# Tuning a nanobody against a Fervidobacterium protein

The target was a putative transcriptional regulator from Fervidobacterium.

Target sequence: MWFVVDYHSPVPIYVQIKEKVKVLILSGKLKPGDFLPSIRTLAKDLGVNVNTVARAYRELELEGVIRAERGEGYTVVGLENAVHEKIKQQIITELESVLRRCKELKIDKSTVFSLVEKIYQQSTQSSHQYKEGENNGN

Starting nanobody, numbered sequentially along its chain: QVQLQESGGGLVQPGGSLRLSCAASGTTFSELDLGWYRQAPGKERELVASITPKDYIIYAESVEGRFTISRDNVKNTLYLQMNSLKPEDTAMYYCRDVLSGSWGQGTQVTVSS

This is the structural model for those sequences.
């Protein structure tokens, strides 16, 4: 899993987990048929109570986003196209709000375009090796 | 390891009622996070209702208002009261311990005229 939770956010942790899973599906990083981590594994990785992860998974099940398998574990079902469009529309609305504030503060349009190019040039990782950042403490 | 055994399935006409039971053993029942699932022929297993140790209850939209999940911590038994049954409720019904992922063997519910 490529996400962390924010303990300082007013958003409940189980809601954050649900949203992060949906974003991974929307971005294609989780595909239909993929297994999610077990409840215990994810709880350990995120440093949260198993009941918090169980709640998130149960709600995702009821929404039809994931499915409990006959063995152990859960697989991705997906998101309906209407849900995909709602999430994208919400993000576009937030972007418009931010851009209006940039205009009010007279932030140069070229600065905004440079940021867009920089972010879109950054590909998703999908690298084989992600663990090199082996720290050498001081 | 928790062990789960369902019972109470059967053949019923549309509009009828059944009560399913799931006996649990091998752990402290009152602390289990439990759910009822069903699987119709040729379809995937789906969550029908769940109940937490603190009695937080969730239902699938398709059964809300018709089905009632409950449990008896003295008898270590989970129940599903199914009223106003429809042919689309025909399925094998399973109980499950959410945290361990353990399943019961299932009990068949058949709704047909």
């Amino acid at each position: 899993m490529w996400f962390v939770v924010d303990y300082h956010s007013p958003v409940p942790i189980y809601v954050q987990i649900k949203e992060k899973v949906k974003v991974l599906i929307l971005s294609g990083k989780l595909k239909p048929g993929d297994f999610l981590p077990s409840i215990r594994t994810l709880a350990k990785d995120l440093g949260v109570n198993v009941n918090t992860v169980a709640r998130a998974y149960r709600e995702l099940e009821l929404e039809g986003v994931i499915r409990a398998e006959r063995g152990e574990g859960y697989t991705v079902v997906g998101l309906e196209n209407a849900v995909h469009e709602k999430i994208k529309q919400q993000i576009i609305t937030e972007l418009e709000s931010v851009l209006r504030r940039c205009k009010e503060l007279k932030i140069d349009k070229s600065t905004v375009f440079s940021l867009v190019e920089k972010i879109y040039q950054q590909s998703t990782q999908s690298s084989h090796q992600y663990k090199e950042g082996e720290n050498n403490g001081n | 390891q928790v062990q789960l055994q369902e019972s109470g399935g059967g053949l019923v006409q549309p509009g009828g009622s059944l009560r399913l039971s799931c006996a649990a053993s091998g752990t402290t029942f009152s602390e289990l996070d439990l759910g009822w699932y069903r699987q119709a022929p040729g379809k995937e297993r789906e969550l029908v209702a769940s109940i937490t140790p603190k009695d937080y209850i969730i239902y699938a939209e398709s059964v809300e208002g018709r089905f009632t999940i409950s449990r008896d911590n003295v008898k270590n038994t989970l129940y599903l009261q199914m009223n106003s049954l429809k042919p689309e409720d025909t399925a094998m019904y399973y109980c499950r311990d959410v945290l361990s992922g353990s399943w019961g063997q299932g009990t068949q519910v058949t709704v047909s005229s």

All structures and outcomes were computed rather than measured, with each effect judged by comparing predicted interfaces.

## p.Leu99Ile

In the binder's CDR3 loop, Leu99 rested against target Val50 and made a backbone hydrogen bond with target Arg40. Predicted affinity rose with isoleucine, making this candidate the running best. Ile99 lost the hydrogen bond but pressed against both residues, so its earlier-branching side chain may have fitted the patch better.

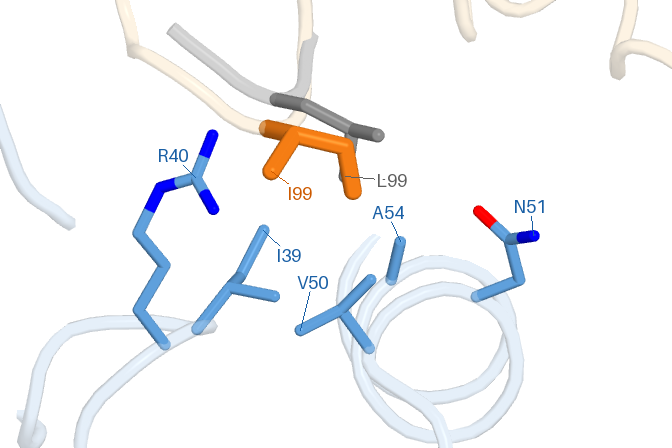
p.Leu99Ile, with the old side chain gray, the new one orange, and target Ile39, Arg40 and Val50 blue. Throughout, dashed lines are the polar contacts of just the one model drawn; the text goes by what most predictions agree on, which may be fewer bonds.

## p.Ser50Ala/p.Gly101Ala

Ser50 in CDR2 hydrogen-bonded to target Arg58, while Gly101 in CDR3 grazed target Gly71. This candidate ranked far lower and was dropped. It could not be placed reliably on the target. Losing the serine hydroxyl or the glycine's flexibility might have been responsible.

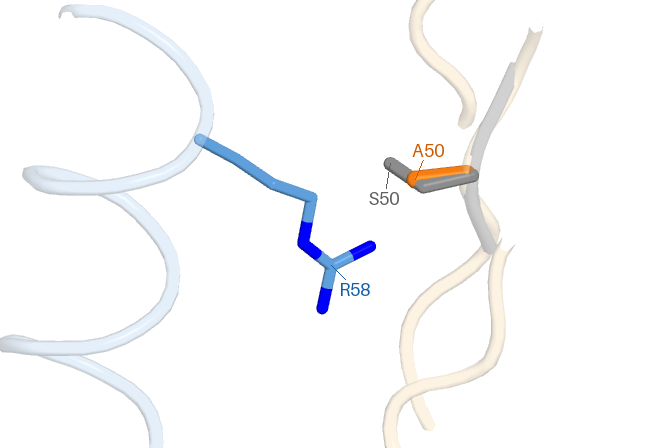
p.Ser50Ala overlaid on the earlier pose, beside target Arg58.

## p.Ser50Arg/p.Tyr59Val

This CDR2 pair replaced Ser50, the hydrogen-bond partner of target Arg58, and Tyr59, which brushed target Leu62. It underperformed badly in silico. No dependable complex emerged, perhaps because the new arginine repelled Arg58, although the valine's effect could not be separated.

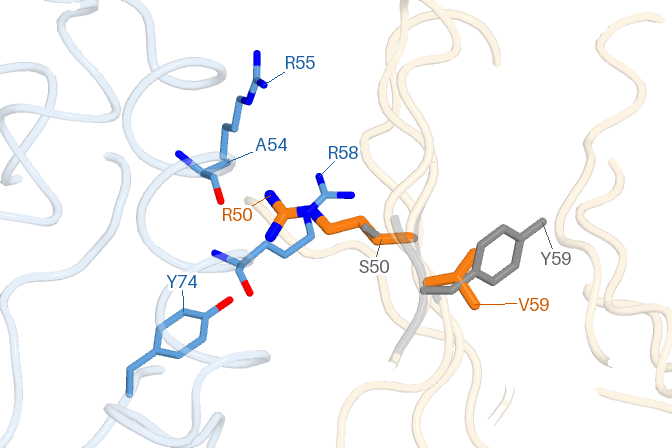
p.Ser50Arg/p.Tyr59Val overlaid on the earlier pose, near target Arg55 and Arg58.

## p.Tyr56Arg

Tyr56 in CDR2 lay against target Arg55 and hydrogen-bonded to it. With arginine there, predicted affinity fell sharply. The binding geometry became uncertain, plausibly because a positive charge now faced another.

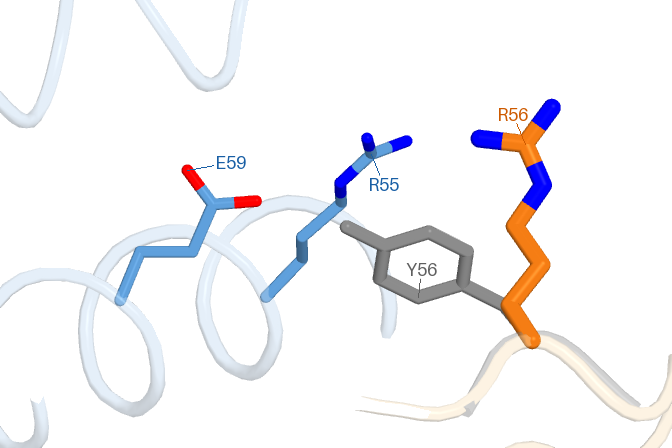
p.Tyr56Arg overlaid on the earlier pose, with target Arg55 and Glu59.

## p.Leu34Met/p.Arg96Asp

Leu34 in CDR1 had no consistent target contact, whereas Arg96 in CDR3 leaned on target Tyr74 and hydrogen-bonded to it. The pair was predicted to be very harmful, and left no trustworthy pose. Aspartate may have been too short to reach Tyr74, or methionine may have disturbed the nanobody's core.

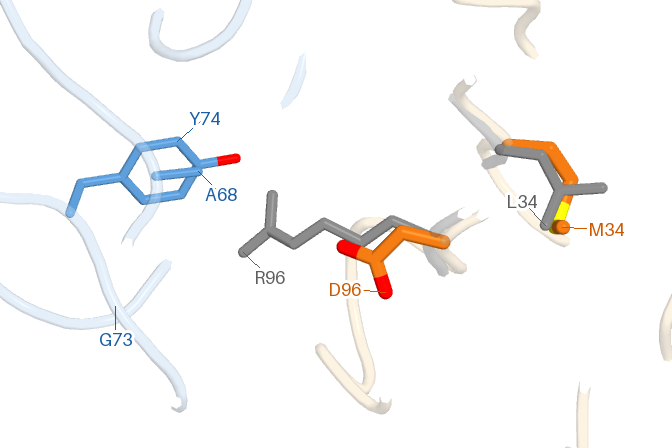
p.Leu34Met/p.Arg96Asp overlaid on the earlier pose, near target Ala68, Gly73 and Tyr74.

## p.Tyr56Phe

Binder Tyr56, which touched and hydrogen-bonded to target Arg55, kept its ring but lost its hydroxyl. The candidate ranked far lower. Its placement was unreliable, suggesting that the interface at this stage depended on that hydroxyl.

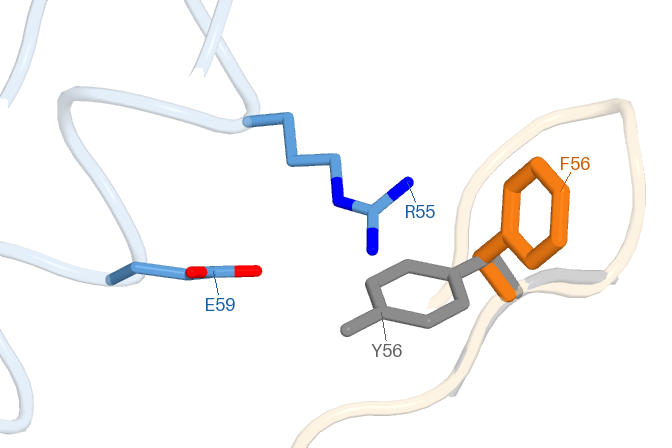
p.Tyr56Phe overlaid on the earlier pose, with target Arg55 and Glu59.

## p.Asp33Glu/p.Val98Ile

Asp33 in CDR1 formed a salt bridge with target Arg58, and Val98 in CDR3 skimmed target Ile39, Ala54, Arg58 and Tyr74. The pair was predicted to be harmless but no improvement, so it was not kept. Glu33 preserved the bridge and Ile98 settled against Arg58. Retaining the negative charge probably helped make the change tolerable.

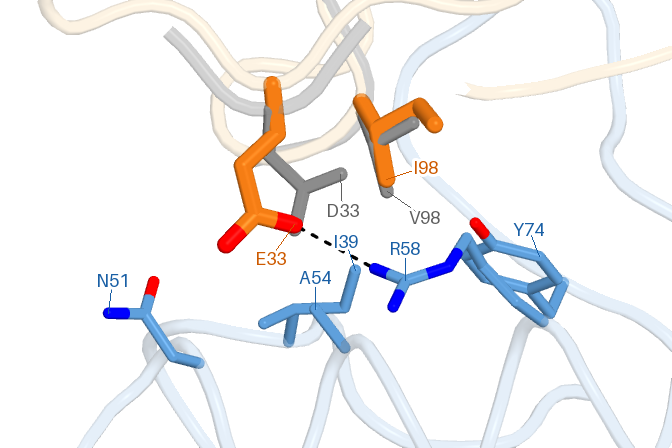
p.Asp33Glu/p.Val98Ile among target Ile39, Ala54, Arg58 and Tyr74.

## p.Asp33Val/p.Ile99Thr

Binder Asp33 paired with target Arg58, while binder Ile99 sat against target Arg40 and Val50. Replacing both was expected to reduce affinity greatly. No convincing pose remained. The candidate had given up a charge and some hydrophobic surface, and either loss could have mattered.

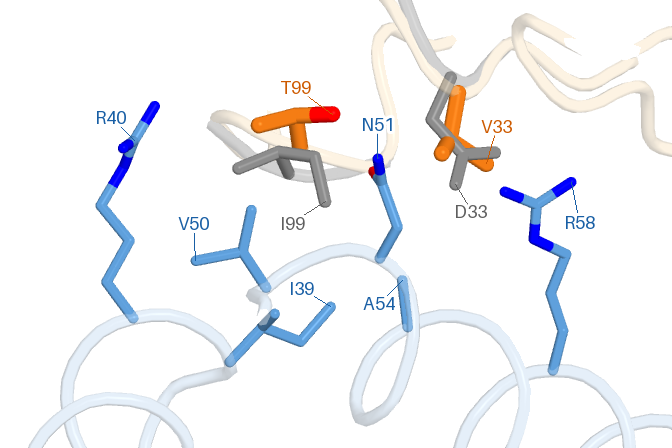
p.Asp33Val/p.Ile99Thr overlaid on the earlier pose, near target Arg40, Val50 and Arg58.

## p.Thr52Ala/p.Ser100Asp

Thr52 in CDR2 and Ser100 in CDR3 made only glancing contact with target Arg58 and Glu72, respectively. This candidate outperformed the running best in silico, and both substitutions were carried forward. Ala52 still hardly reached Arg58, but Asp100 formed a salt bridge with target Arg40. That charge pair was a plausible contributor, though neither substitution was tested alone.

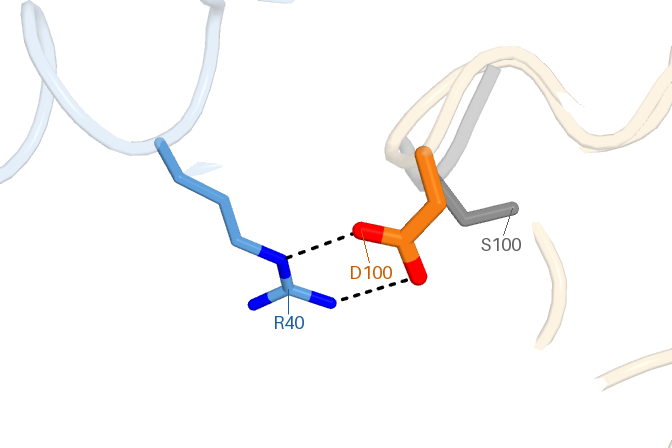
p.Ser100Asp beside target Arg40.

## p.Val98Thr/p.Ile99Glu

In CDR3, Val98 lightly touched target Ile39, Ala54, Arg58 and Tyr74, and Ile99 met target Arg40 and Val50. Predicted affinity fell steeply when both became polar. The complex could not be modelled with confidence. Despite the nearby arginines, this patch may have needed nonpolar side chains, since burying polar groups costs them their bonds to water.

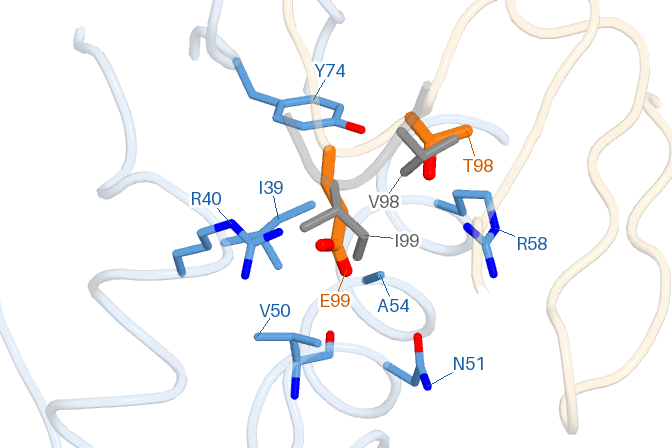
p.Val98Thr/p.Ile99Glu overlaid on the earlier pose, near target Ile39, Arg40, Val50 and Arg58.

## p.Ile58Leu/p.Val98Ile

The binder's Ile58, in CDR2, rested on target Leu62, while its Val98 sat loosely among target Ile39, Ala54, Arg58 and Tyr74. The pair ranked higher and became the running best. Leu58 kept the Leu62 contact, and the larger Ile98 reached Arg58 more fully. A snugger fit seemed likely, but Ile98 had brought no net gain alongside Glu33 and could not take sole credit.

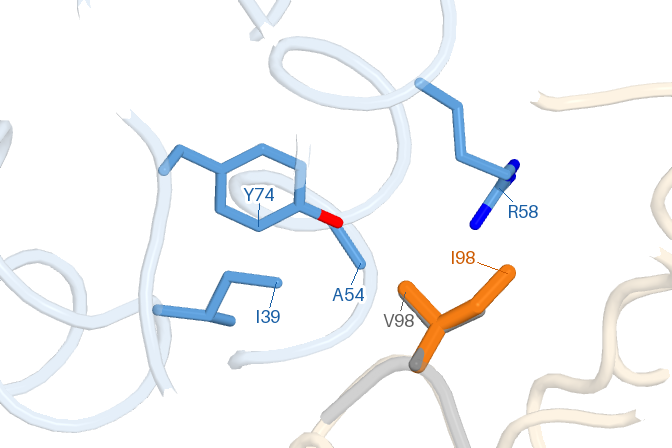
p.Val98Ile among target Ile39, Ala54, Arg58 and Tyr74.

## p.Asp33Ile

Binder Asp33, still bridged to target Arg58, was now replaced on its own. Isoleucine was predicted to be severely harmful. No reliable arrangement was found, probably because Arg58 was left without an acidic partner on the binder.

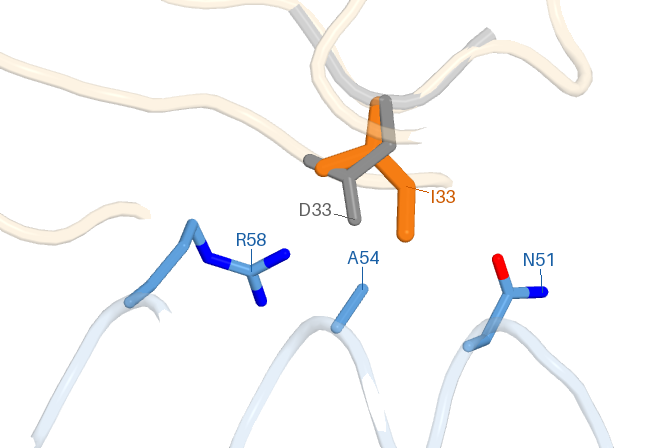
p.Asp33Ile overlaid on the earlier pose, with target Asn51, Ala54 and Arg58.

## p.Ile98Met/p.Asp100Pro

In CDR3, Ile98 lay against target Arg58 and Asp100 formed a salt bridge with target Arg40. The candidate underperformed in silico. Met98 kept its Arg58 contact and binder Ser50 gained packing there, but Pro100 only brushed target Arg40 and Glu72. The lost bridge was a likely cost, possibly compounded by proline's rigid backbone.

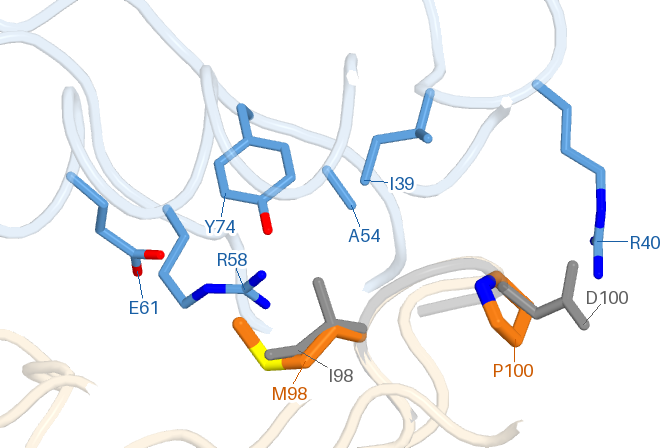
p.Ile98Met/p.Asp100Pro with target Ile39, Arg40, Arg58 and Tyr74.

## p.Ala52Thr/p.Tyr56Phe

Binder Ala52 scarcely met target Arg58, while binder Tyr56 leaned on target Arg55 and by now hydrogen-bonded to both it and target Glu59. Predicted affinity fell with this pair. Thr52 remained marginal, and Phe56 stayed against Arg55 without either hydrogen bond. The missing hydroxyl may have been the cause, though restoring threonine could also have contributed.

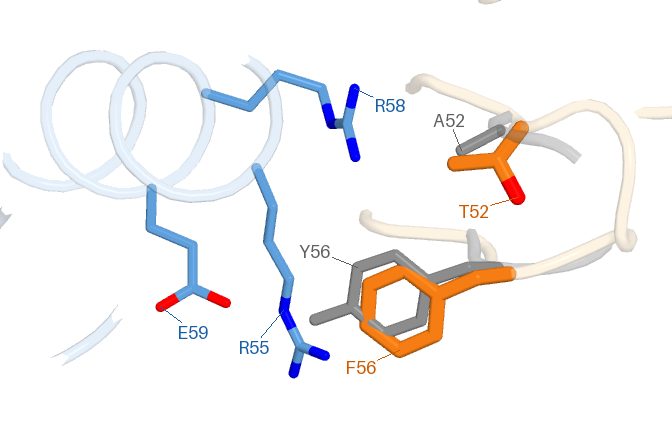
p.Ala52Thr/p.Tyr56Phe with target Arg55, Arg58 and Glu59.

## p.Asp33Thr/p.Ala52Asp

Binder Asp33 held the salt bridge to target Arg58, which binder Ala52 only grazed. Changing both was expected to enhance affinity, and the candidate became the running best.

Asp52 took over the bridge, while Thr33 rested against Arg58 and hydrogen-bonded to target Asn51. Elsewhere, binder Ile99 gained contact with target Ile39, and binder Tyr56 lost its bond to target Glu59. Moving the charge from CDR1 to CDR2 apparently kept Arg58 paired while freeing position 33 for other interactions.

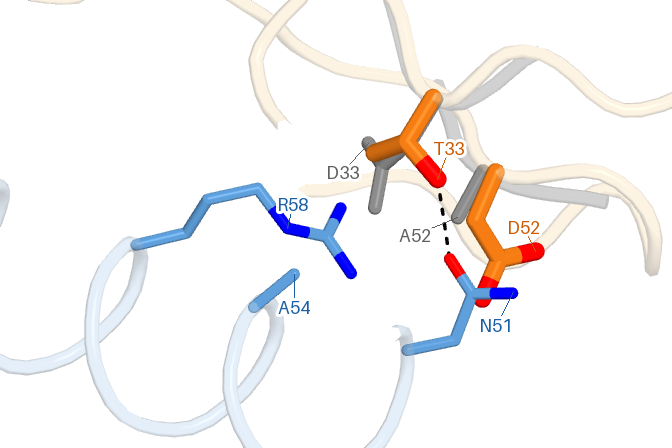
p.Asp33Thr/p.Ala52Asp with target Asn51, Ala54 and Arg58.

## p.Tyr56Phe/p.Ile98Val

Binder Tyr56 still touched and hydrogen-bonded to target Arg55, and binder Ile98 adjoined target Arg58. The candidate ranked about level with the running best and was not adopted. Phe56 and Val98 each stayed against their arginine. The hydroxyl thus seemed dispensable in this background, although the contacts did not explain why its removal had once been so costly.

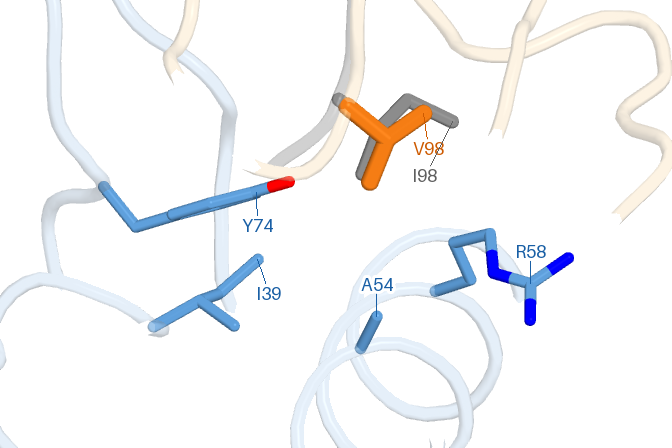
p.Ile98Val among target Ile39, Ala54, Arg58 and Tyr74.

## p.Asp52Ser

Binder Asp52 now supplied the salt bridge to target Arg58. Serine ranked far lower, with no credible pose. Neutral residues had served at position 52 while Asp33 was present, so the likely problem was having an acid at neither site.

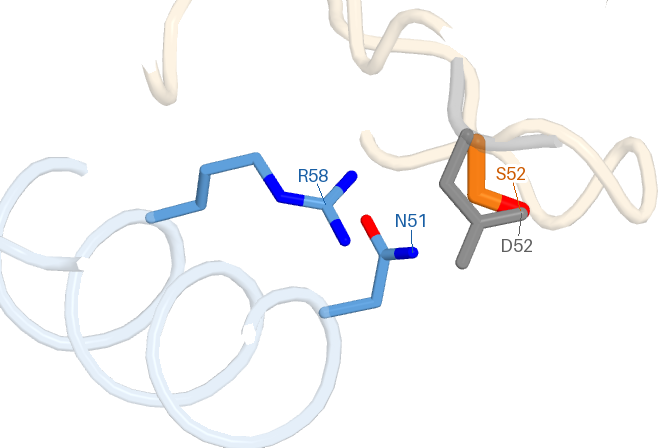
p.Asp52Ser overlaid on the earlier pose, with target Asn51 and Arg58.

## p.Ser50Lys/p.Leu58Lys

The binder's Ser50 hydrogen-bonded to target Arg58, and its Leu58 nestled against target Arg58 and Leu62. Two lysines were predicted to be highly harmful. The nanobody's position became uncertain, plausibly because long, positive side chains crowded and repelled Arg58.

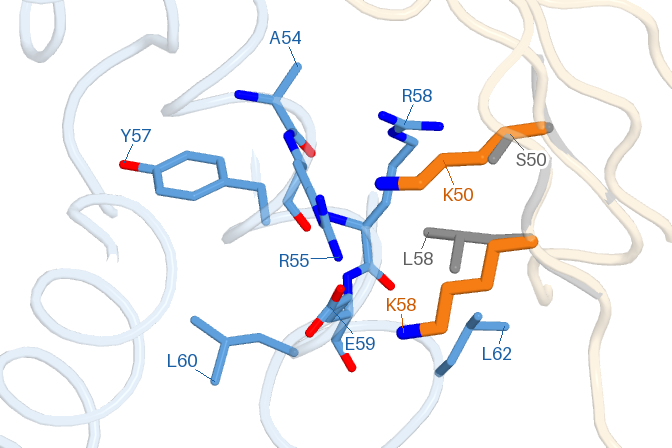
p.Ser50Lys/p.Leu58Lys overlaid on the earlier pose, near target Arg55, Arg58, Glu59 and Leu62.

## The resulting design

The overall best was the candidate that introduced Thr33 and Asp52. Relative to the start, it carried p.Asp33Thr/p.Thr52Asp/p.Ile58Leu/p.Val98Ile/p.Leu99Ile/p.Ser100Asp and ranked far higher, with a confidently predicted interface.

Final sequence: QVQLQESGGGLVQPGGSLRLSCAASGTTFSELTLGWYRQAPGKERELVASIDPKDYILYAESVEGRFTISRDNVKNTLYLQMNSLKPEDTAMYYCRDIIDGSWGQGTQVTVSS

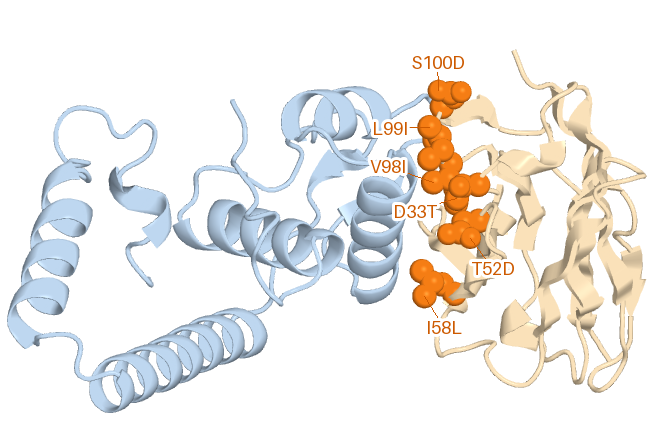
The final complex, with the target pale blue, the binder pale orange and changed side chains as orange spheres.

## What this target wants from a binder

The predictions favored acidic partners for two target arginines. Arg58 needed one at binder position 33 or 52, ranking best with Asp52 plus Thr33, and Arg40 paired with binder Asp100. Around these charges, branched hydrophobic side chains were preferred at binder positions 58, 98 and 99, against target Leu62, Arg58 and the Ile39, Arg40 and Val50 patch.

Binder Ser50, Tyr56 and Arg96 supplied hydrogen bonds to target Arg58, Arg55 and Tyr74, respectively, with tyrosine the safer aromatic at 56. Framework residues Tyr37, Glu44, Arg45, Leu47 and Trp103 contacted the target between Arg58 and Gly71 but were never varied.

The predictions disfavored leaving target Arg58 without an acid, and also went against candidates with positive charges at binder positions 50, 56 or 58, or polar side chains at 98 and 99, though several of those were tested only in pairs.